The binder covers a patch of the translationally-controlled tumor protein homolog of flowering plants (Mesangiospermae) made largely of strands and loops, where exposed aromatic side chains lie among charged and polar ones. It is a 120-residue nanobody that reaches this surface with all three complementarity-determining loops (CDRs) and part of its framework. The structures and outcomes described here are all computed, and none has been checked in the laboratory.

Target sequence: MLVYQDLLSGDELLSDSFTYKELENGVLWEVEGKWVTQGPVDVDIGANPSAEGGEDESVDDTAVKVVDIVDTFRLQEQPPFDKKSFVSYIKKYIKNLTAVLEPEKADEFKKGVEGATKFLLSKLKDLQFFVGESMKDDASVAFAYYKDGATNSTFLYFSHGLKEIKC

Starting nanobody: EVQLVESGGGLVQAGGSLRLSCAASGFTLSNEFAYWYRQAPGKEREWVAAINFNGGITYADSVKGRFTISRDNSKNTVYLQMNSLKPEDTAVYYCNVLAKIKGMRYLEYWGQGTQVTVSS

A model of the two together, with the target as the first chain:
């Protein structure tokens, strides 16, 4: 079993239980995030259950939905970036990541990151932003959006920010 | 207590229009996921339209250009404007809302459905 750890924060962000596709010459990984049901949640139905004719499905069948990736890795949603703050974040992220990557990987990342950044900017207003459980500043961000016609989300990761850990 | 109540269904001639409403109570529809689904007799329920958490809107291919989903937060209501209706649009239409709670989890609510019948 492989776990993909954020190189900058140490948080676990993904695993080989999730199939990914490569985009932007491998700089971005694309992963489907599926809605999953965790089962009914206790909701406050008061102290007076219905007694008249016994409809037992009243409020007790409220299902809990989560996105599988978010639930599995306890990803934390962040406020959206505007364009200025996103560009600032990306510039800092590129600097921090290239400082810790092996030279060959840093070179690959630098060659492809401009295209990946343009792709993300084109969807900026439609993105959700997630960081790992620790919520460390300047960590890798997982980006999520909904493709046209889809009810499940699409997650995007900078692949070079992920460290493969064999469990 | 959370409730979703659909209304606005009915019988309409092909080419006509209907506007469905889904009134929410017990929570605020500001940044929730809201969906319309439909189910024709003998078929599986199919997704029709969505408003995502950030206000982004998506449609199934079969209704794109004819249906419009919208939300009015002041009335706590989601709408589905259905134009250029076809007999194959005949179905029970359901409102579905994912209401955000702690820990990035969502409570899923369904309405009871409203019948739409499009005659030839």
């Amino acid at each position: 079993m492989l776990v993909y750890q954020d190189l900058l924060s140490g948080d676990e962000l993904l695993s080989d239980s999730f199939t990914y596709k490569e985009l932007e010459n491998g700089v971005l990984w694309e992963v489907e995030g599926k809605w999953v049901t965790q089962g009914p949640v206790d909701v406050d139905i008061g102290a007076n259950p219905s007694a008249e004719g016994g409809e037992d499905e009243s409020v007790d069948d409220t299902a809990v939905k989560v996105v599988d990736i978010v639930d599995t890795f306890r990803l934390q949603e962040q406020p959206p970036f505007d364009k200025k703050s996103f560009v600032s974040y990306i510039k800092k992220y590129i600097k921090n990541l290239t400082a810790v990557l092996e030279p060959e990987k840093a070179d690959e990342f630098k060659k492809g990151v401009e295209g990946a950044t343009k792709f993300l900017l084109s969807k900026l207003k439609d993105l959700q932003f997630f960081v790992g459980e620790s919520m460390k500043d300047d960590a890798s961000v997982a980006f999520a959006y909904y493709k046209d016609g889809a009810t499940n989300s699409t997650f995007l990761y900078f692949s070079h920010g992920l460290k493969e850990i064999k469990c | 207590e959370v409730q979703l109540v659909e209304s606005g269904g009915g019988l309409v001639q092909a080419g006509g229009s209907l506007r469905l409403s889904c009134a929410a109570s017990g929570f605020t529809l500001s940044n929730e996921f809201a969906y319309w689904y439909r189910q024709a007799p003998g078929k599986e329920r199919e997704w029709v339209a969505a408003i995502n958490f950030n206000g982004g809107i998506t449609y199934a291919d079969s209704v794109k250009g004819r249906f419009t989903i919208s939300r009015d937060n002041s009335k706590n209501t989601v709408y589905l404007q259905m134009n250029s209706l076809k007999p194959e649009d005949t179905a029970v239409y359901y409102c579905n809302v994912l209401a955000k709670i702690k820990g990035m989890r969502y409570l899923e609510y369904w309405g009871q459905g409203t019948q739409v019948t499009v005659s030839s």

Numbering is sequential along each chain rather than by an antibody scheme. Each round edits the best design so far and is compared with it.

## Round 1: position 52

The edit is asparagine 52 to tryptophan, in CDR2, where the asparagine rests against target Tyr146. Computed binding goes down, and the edit is dropped. The tryptophan also meets Tyr146, but the binder shifts and its Phe53 loses contact with that ring. The large indole probably does not fit without displacing its neighbor.

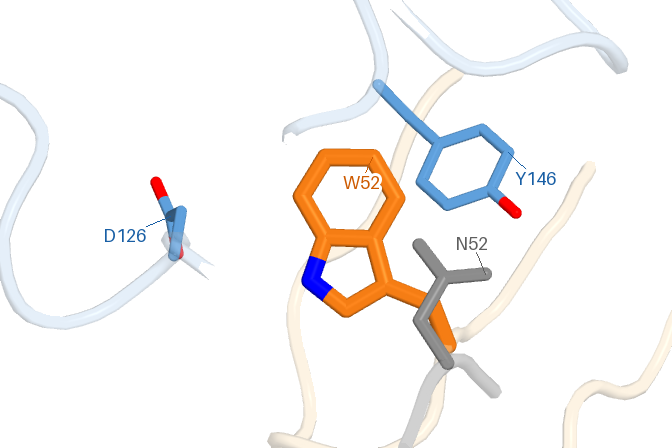
Asparagine 52 to tryptophan near target Asp126 and Tyr146, with the old side chain gray, the new one orange and target residues blue. Each close-up shows one of several predicted models, with close polar atoms joined by dashes; only those that persist from model to model count as bonds in the text.

## Round 2: position 53

Phenylalanine 53, a CDR2 residue lying against target Gln128 and Tyr146, changes to glutamate. The variant is predicted to bind worse and is set aside. Glutamate hydrogen-bonds to Gln128 and still touches Tyr146, but the pose moves and binder Arg105 leaves target Val64. The new bond may not repay the cost of partly burying a charge.

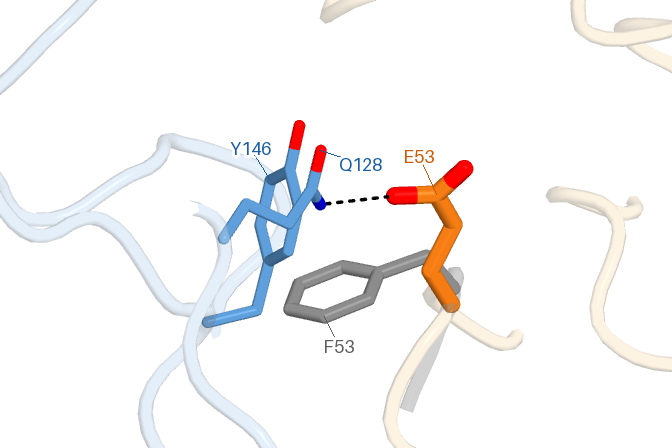
Phenylalanine 53 to glutamate beside target Gln128 and Tyr146, with the old binder laid onto the new pose.

## Round 3: positions 35 and 108

This round combines tyrosine 35 to phenylalanine in CDR1 with glutamate 108 to leucine in CDR3. The tyrosine touches target Thr151. The glutamate lies against target Ala63 and Lys65, with a backbone hydrogen bond to the first and a salt bridge to the second.

The pair is predicted to weaken binding and is not kept. Phe35 has no steady partner, while Leu108 retains the backbone bond and touches Lys65 but cannot pair with its charge. As the pose shifts, binder Phe53 trades target Gln128 for Trp35, and binder Arg105 leaves target Val66. Losing either the hydroxyl or the salt bridge could be responsible.

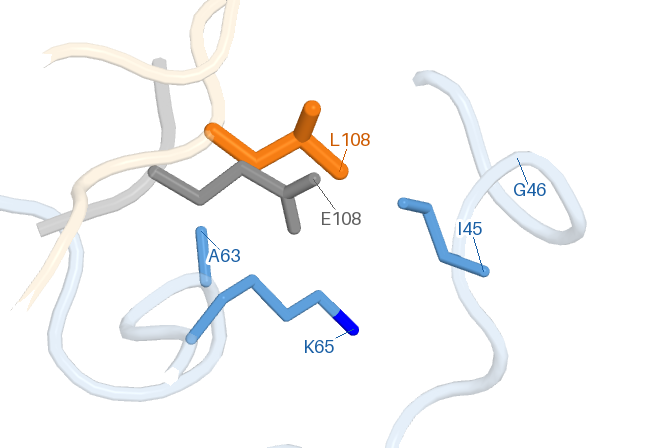
Glutamate 108 to leucine, with target Ile45, Gly46, Ala63 and Lys65.

## Round 4: positions 53 and 106

The edits are phenylalanine 53 to isoleucine and tyrosine 106 to tryptophan. Phe53 contacts target Gln128 and Tyr146, while Tyr106, in CDR3, sits against target Trp35 and forms a backbone hydrogen bond with target Lys65.

Computed binding falls, so neither edit stays. Ile53 reaches Gln128 but not Tyr146. Trp106 preserves both of the tyrosine's interactions and adds packing against Lys65. The lost Tyr146 contact is one possible cost, though the edits cannot be judged separately.

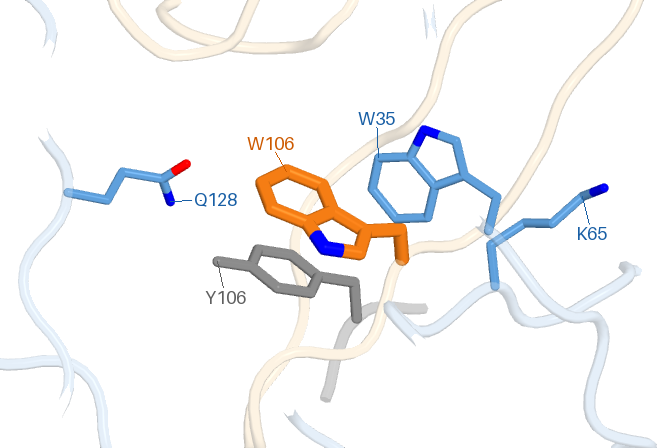
Tyrosine 106 to tryptophan, with target Trp35, Lys65 and Gln128.

## Round 5: positions 33 and 106

Phenylalanine 33 to tyrosine, in CDR1, accompanies tyrosine 106 to methionine. Both original rings touch target Trp35; Phe33 also meets target Tyr146, and Tyr106 bonds to the target backbone at Lys65. The variant is predicted to bind far worse and is discarded. It cannot be placed reliably on the target, which leaves no contacts to interpret. Either edit might disturb the aromatic cluster around Trp35.

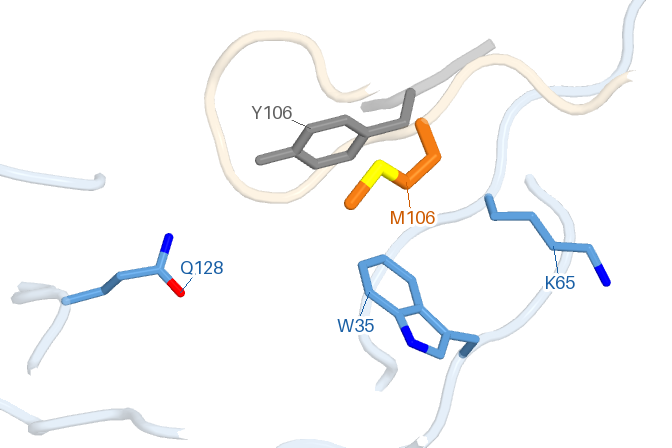
Tyrosine 106 to methionine, shown with target Trp35, Lys65 and Gln128.

## Round 6: position 106

The sole edit is tyrosine 106 to glutamine, replacing the ring that lies on target Trp35. Computed binding drops sharply, and the tyrosine stays. No dependable binding arrangement emerges. Glutamine could in principle make the same backbone bond to target Lys65, so the loss probably reflects the missing aromatic surface.

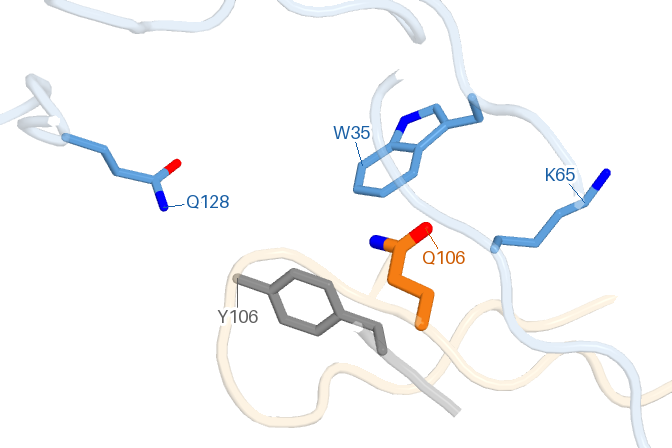
Tyrosine 106 to glutamine near target Trp35, Lys65 and Gln128.

## Round 7: positions 33 and 106

Phenylalanine 33 to leucine is paired with tyrosine 106 to proline. The old residues share target Trp35, with Phe33 also touching target Tyr146 and Tyr106 bonding to target Lys65. Together the edits are predicted to weaken binding greatly, and both are dropped. The binder's position becomes uncertain. Proline lacks both an aromatic ring and a backbone amide hydrogen, which could be enough, but the leucine's share is unknown.

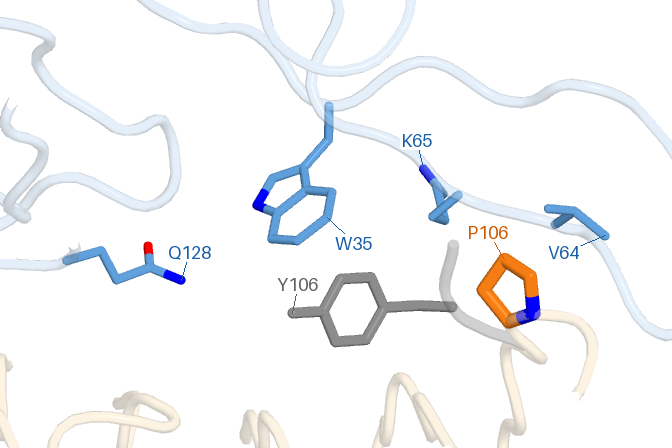
Tyrosine 106 to proline with target Trp35, Val64, Lys65 and Gln128, the variant being laid onto the earlier design's pose.

## Round 8: positions 107 and 109

The edits are leucine 107 to isoleucine and tyrosine 109 to lysine, at CDR3 positions that both touch target Thr62. Computed binding is essentially unchanged, and the original residues remain. Ile107 now meets target Val43, and Lys109 only grazes target Asp61. The packing on Thr62 therefore seems modest in value or easily replaced.

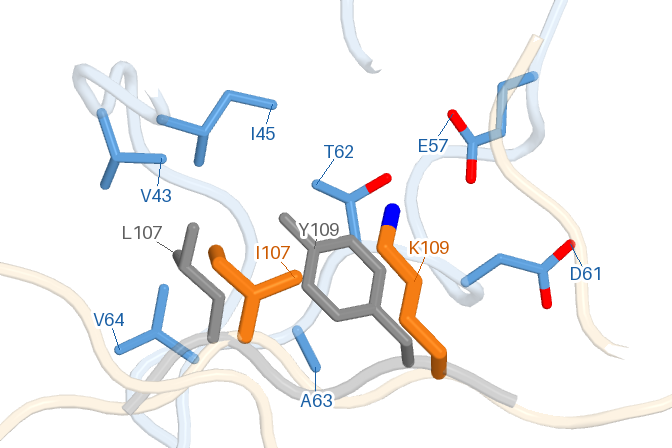
Leucine 107 to isoleucine and tyrosine 109 to lysine, with target residues including Val43, Asp61 and Thr62.

## Round 9: position 106

Here the edit is tyrosine 106 to arginine, at the residue contacting target Trp35 and the Lys65 backbone. The result is much weaker computed binding, and the edit is rejected. The model finds no trustworthy placement. Arginine can stack on tryptophan, but its flexibility and its positive charge near Lys65 may make it a poor substitute for a ring.

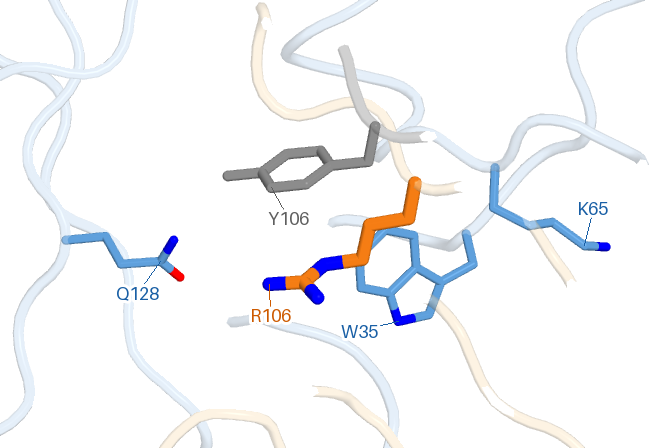
Tyrosine 106 to arginine beside target Trp35, Lys65 and Gln128.

## Round 10: position 106

Tyrosine 106 to isoleucine puts a branched aliphatic group in place of the ring against target Trp35. This variant is predicted to bind far worse and is not retained. Again the pose is unresolved. Hydrophobicity alone appears insufficient, since among the replacements so far only tryptophan, with its broad, flat face, has kept the binder in place.

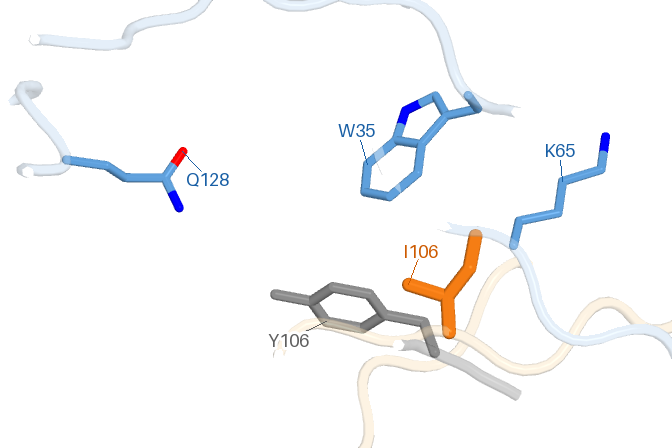
Tyrosine 106 to isoleucine, with target Trp35, Lys65 and Gln128.

## Round 11: position 104

The edit is methionine 104 to glycine, in CDR3, where the methionine reaches target Val70, Glu77 and Phe130. Computed binding goes up, and this becomes the best design so far. Glycine only brushes target Lys65 and Val66, but neighboring binder Arg105 gains a hydrogen bond to target Gln38 and a salt bridge to target Asp71. Less bulk and a freer backbone probably let the loop settle more favorably.

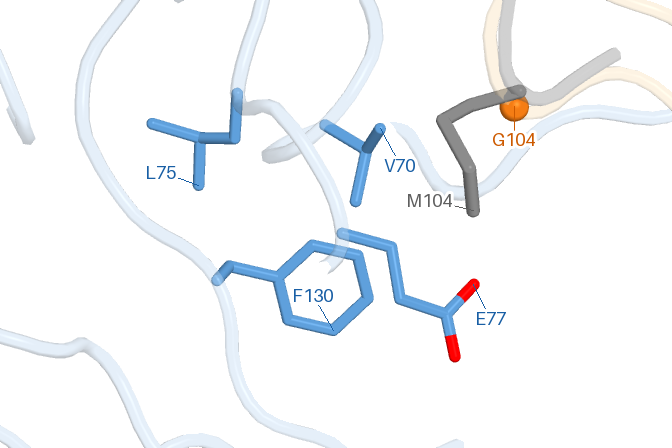
Methionine 104 to glycine, with target Val70, Leu75, Glu77 and Phe130.

## Round 12: positions 35 and 106

On the Gly104 design, tyrosine 35 to glutamine joins tyrosine 106 to isoleucine. The first tyrosine contacts target Thr151, and the second target Trp35 and Lys65. A steep fall in computed binding follows, and neither edit is kept. No reliable complex is obtained. Ile106 had the same effect alone, so little can be learned about Gln35.

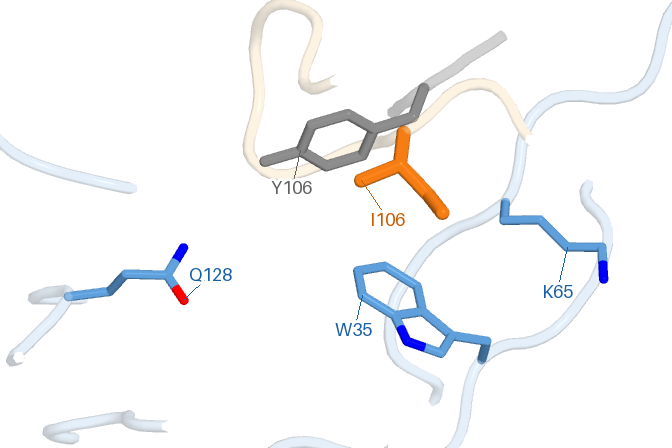
Tyrosine 106 to isoleucine near target Trp35, Lys65 and Gln128.

## Round 13: position 107

Leucine 107, which rests on target Thr62, changes to arginine. Predicted binding stays about level, and leucine is retained. Arginine touches the same threonine, presumably with the hydrocarbon part of its side chain. As in round 8, the position appears tolerant.

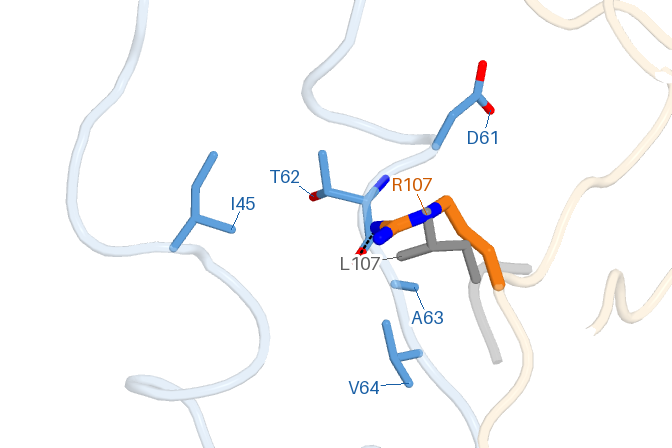
Leucine 107 to arginine, with target Ile45, Asp61, Thr62, Ala63 and Val64.

## Round 14: positions 52 and 58

Both edits lie in CDR2: asparagine 52 to phenylalanine and threonine 58 to asparagine. Asn52 contacts target Tyr146, while Thr58 only skims the target loop from Lys147 to Ala150.

The pair is predicted to strengthen binding and is carried forward. Phe52 lies against Tyr146, perhaps fitting where tryptophan was too large. Asn58 hydrogen-bonds to the backbone of Lys147, Gly149 and Ala150 and packs against Asp148 and Gly149. Its amide, both donor and acceptor, suits an exposed loop backbone, although the gain cannot be assigned to either edit alone.

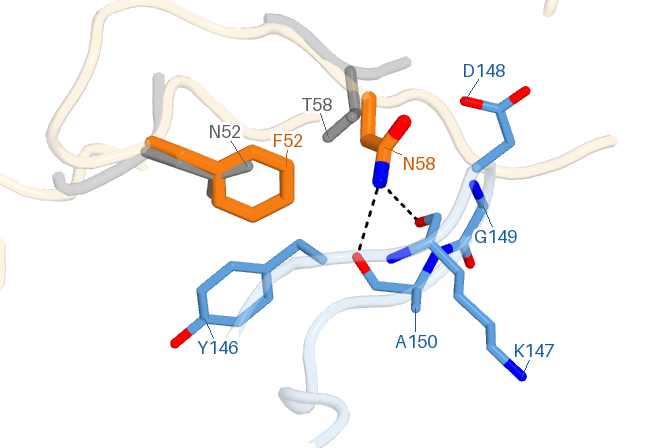
Threonine 58 to asparagine and asparagine 52 to phenylalanine, along target Tyr146 to Ala150.

## Round 15: positions 33 and 53

The edits are phenylalanine 33 to asparagine and phenylalanine 53 to serine. Phe33 touches target Trp35 and Tyr146, and Phe53 now lies against target Leu127, Gln128 and Tyr146.

The variant is predicted to bind better and becomes the best design so far. Asn33 hydrogen-bonds to Tyr146, while Ser53 has no lasting contact. In CDR3, Tyr106 gains packing on target Lys65 and Glu108 on target Ala63. Binder Asn54 gives up hydrogen bonds to the target's Lys125 backbone and Asp126 side chain. With Phe52 already covering Tyr146, removing nearby rings may relieve crowding, which could explain why replacing Phe53 fared differently in earlier rounds. The individual contributions remain unknown.

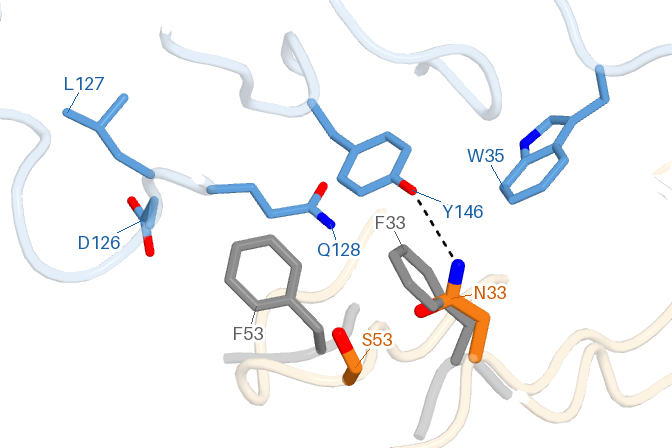
Phenylalanine 33 to asparagine and phenylalanine 53 to serine, with target Trp35, Asp126, Leu127, Gln128 and Tyr146.

## Round 16: positions 52 and 104

Phenylalanine 52 to aspartate comes with glycine 104 to alanine. The phenylalanine covers target Tyr146, and the glycine lightly touches target Lys65 and Val66.

Computed binding goes down markedly, and both edits are dropped. Asp52 has no stable partner, and Ala104 adds only glancing contact with target Val70, Glu77 and Phe130. Binder Lys64 loses its salt bridge to target Asp148, and the packing gained by Tyr106 and Glu108 disappears. Exchanging a ring for a charge beside Tyr146 is a plausible cause, but a stiffer CDR3 may contribute.

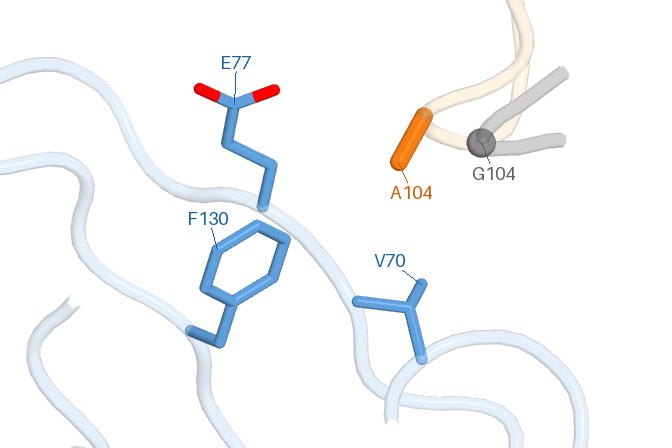
Glycine 104 to alanine, with target Val70, Glu77 and Phe130.

## The final design and the target's preferences

The best design overall comes from round 15 and is predicted to bind far better than the starting nanobody. It carries Asn33, Phe52, Ser53, Asn58 and Gly104.

Final nanobody: EVQLVESGGGLVQAGGSLRLSCAASGFTLSNENAYWYRQAPGKEREWVAAIFSNGGINYADSVKGRFTISRDNSKNTVYLQMNSLKPEDTAVYYCNVLAKIKGGRYLEYWGQGTQVTVSS

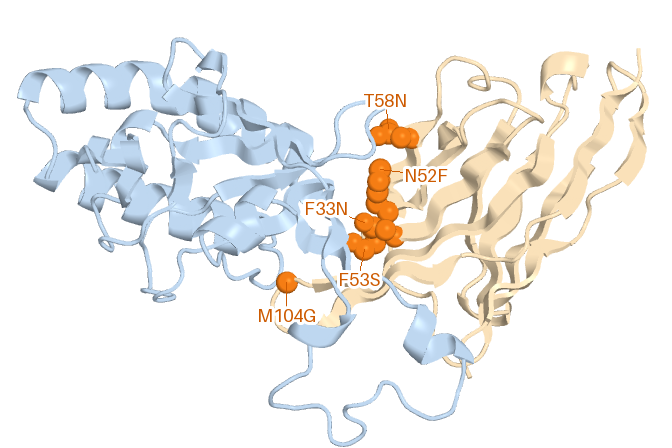
The final complex, with the target pale blue, the binder pale orange and side chains that differ from the start as orange spheres.

The predictions favor a CDR3 held along the target's Ala63 to Val66 segment. Its clearest requirement is an aromatic residue at 106, preferably tyrosine, against target Trp35. Backbone bonds from binder residues 106 and 108 secure the segment, supported by a salt bridge from Glu108 to target Lys65 and by packing from Leu98 and Arg105. Glycine is favored over methionine at 104, although the accompanying bonds from Arg105 to target Gln38 and Asp71 are not evident in the final model. Positions 107 and 109 appear permissive.

Around target Tyr146, the favored combination is phenylalanine at 52 with small polar residues at 33 and 53, plus asparagine at 58 to bond with the adjoining loop backbone. Binder Tyr35 and framework Trp47 cover target Thr151, Asn54 bonds to the target's Asp126 backbone, and Lys64 and Lys100 pair with target Asp148 and Glu77, respectively.

The predictions argue most strongly against a nonaromatic residue at 106, and also against tryptophan at 52 or glutamate at 53. Aspartate at 52, alanine at 104 and removal of the Tyr35 hydroxyl or the Glu108 charge warrant caution, though each was tried only alongside another edit.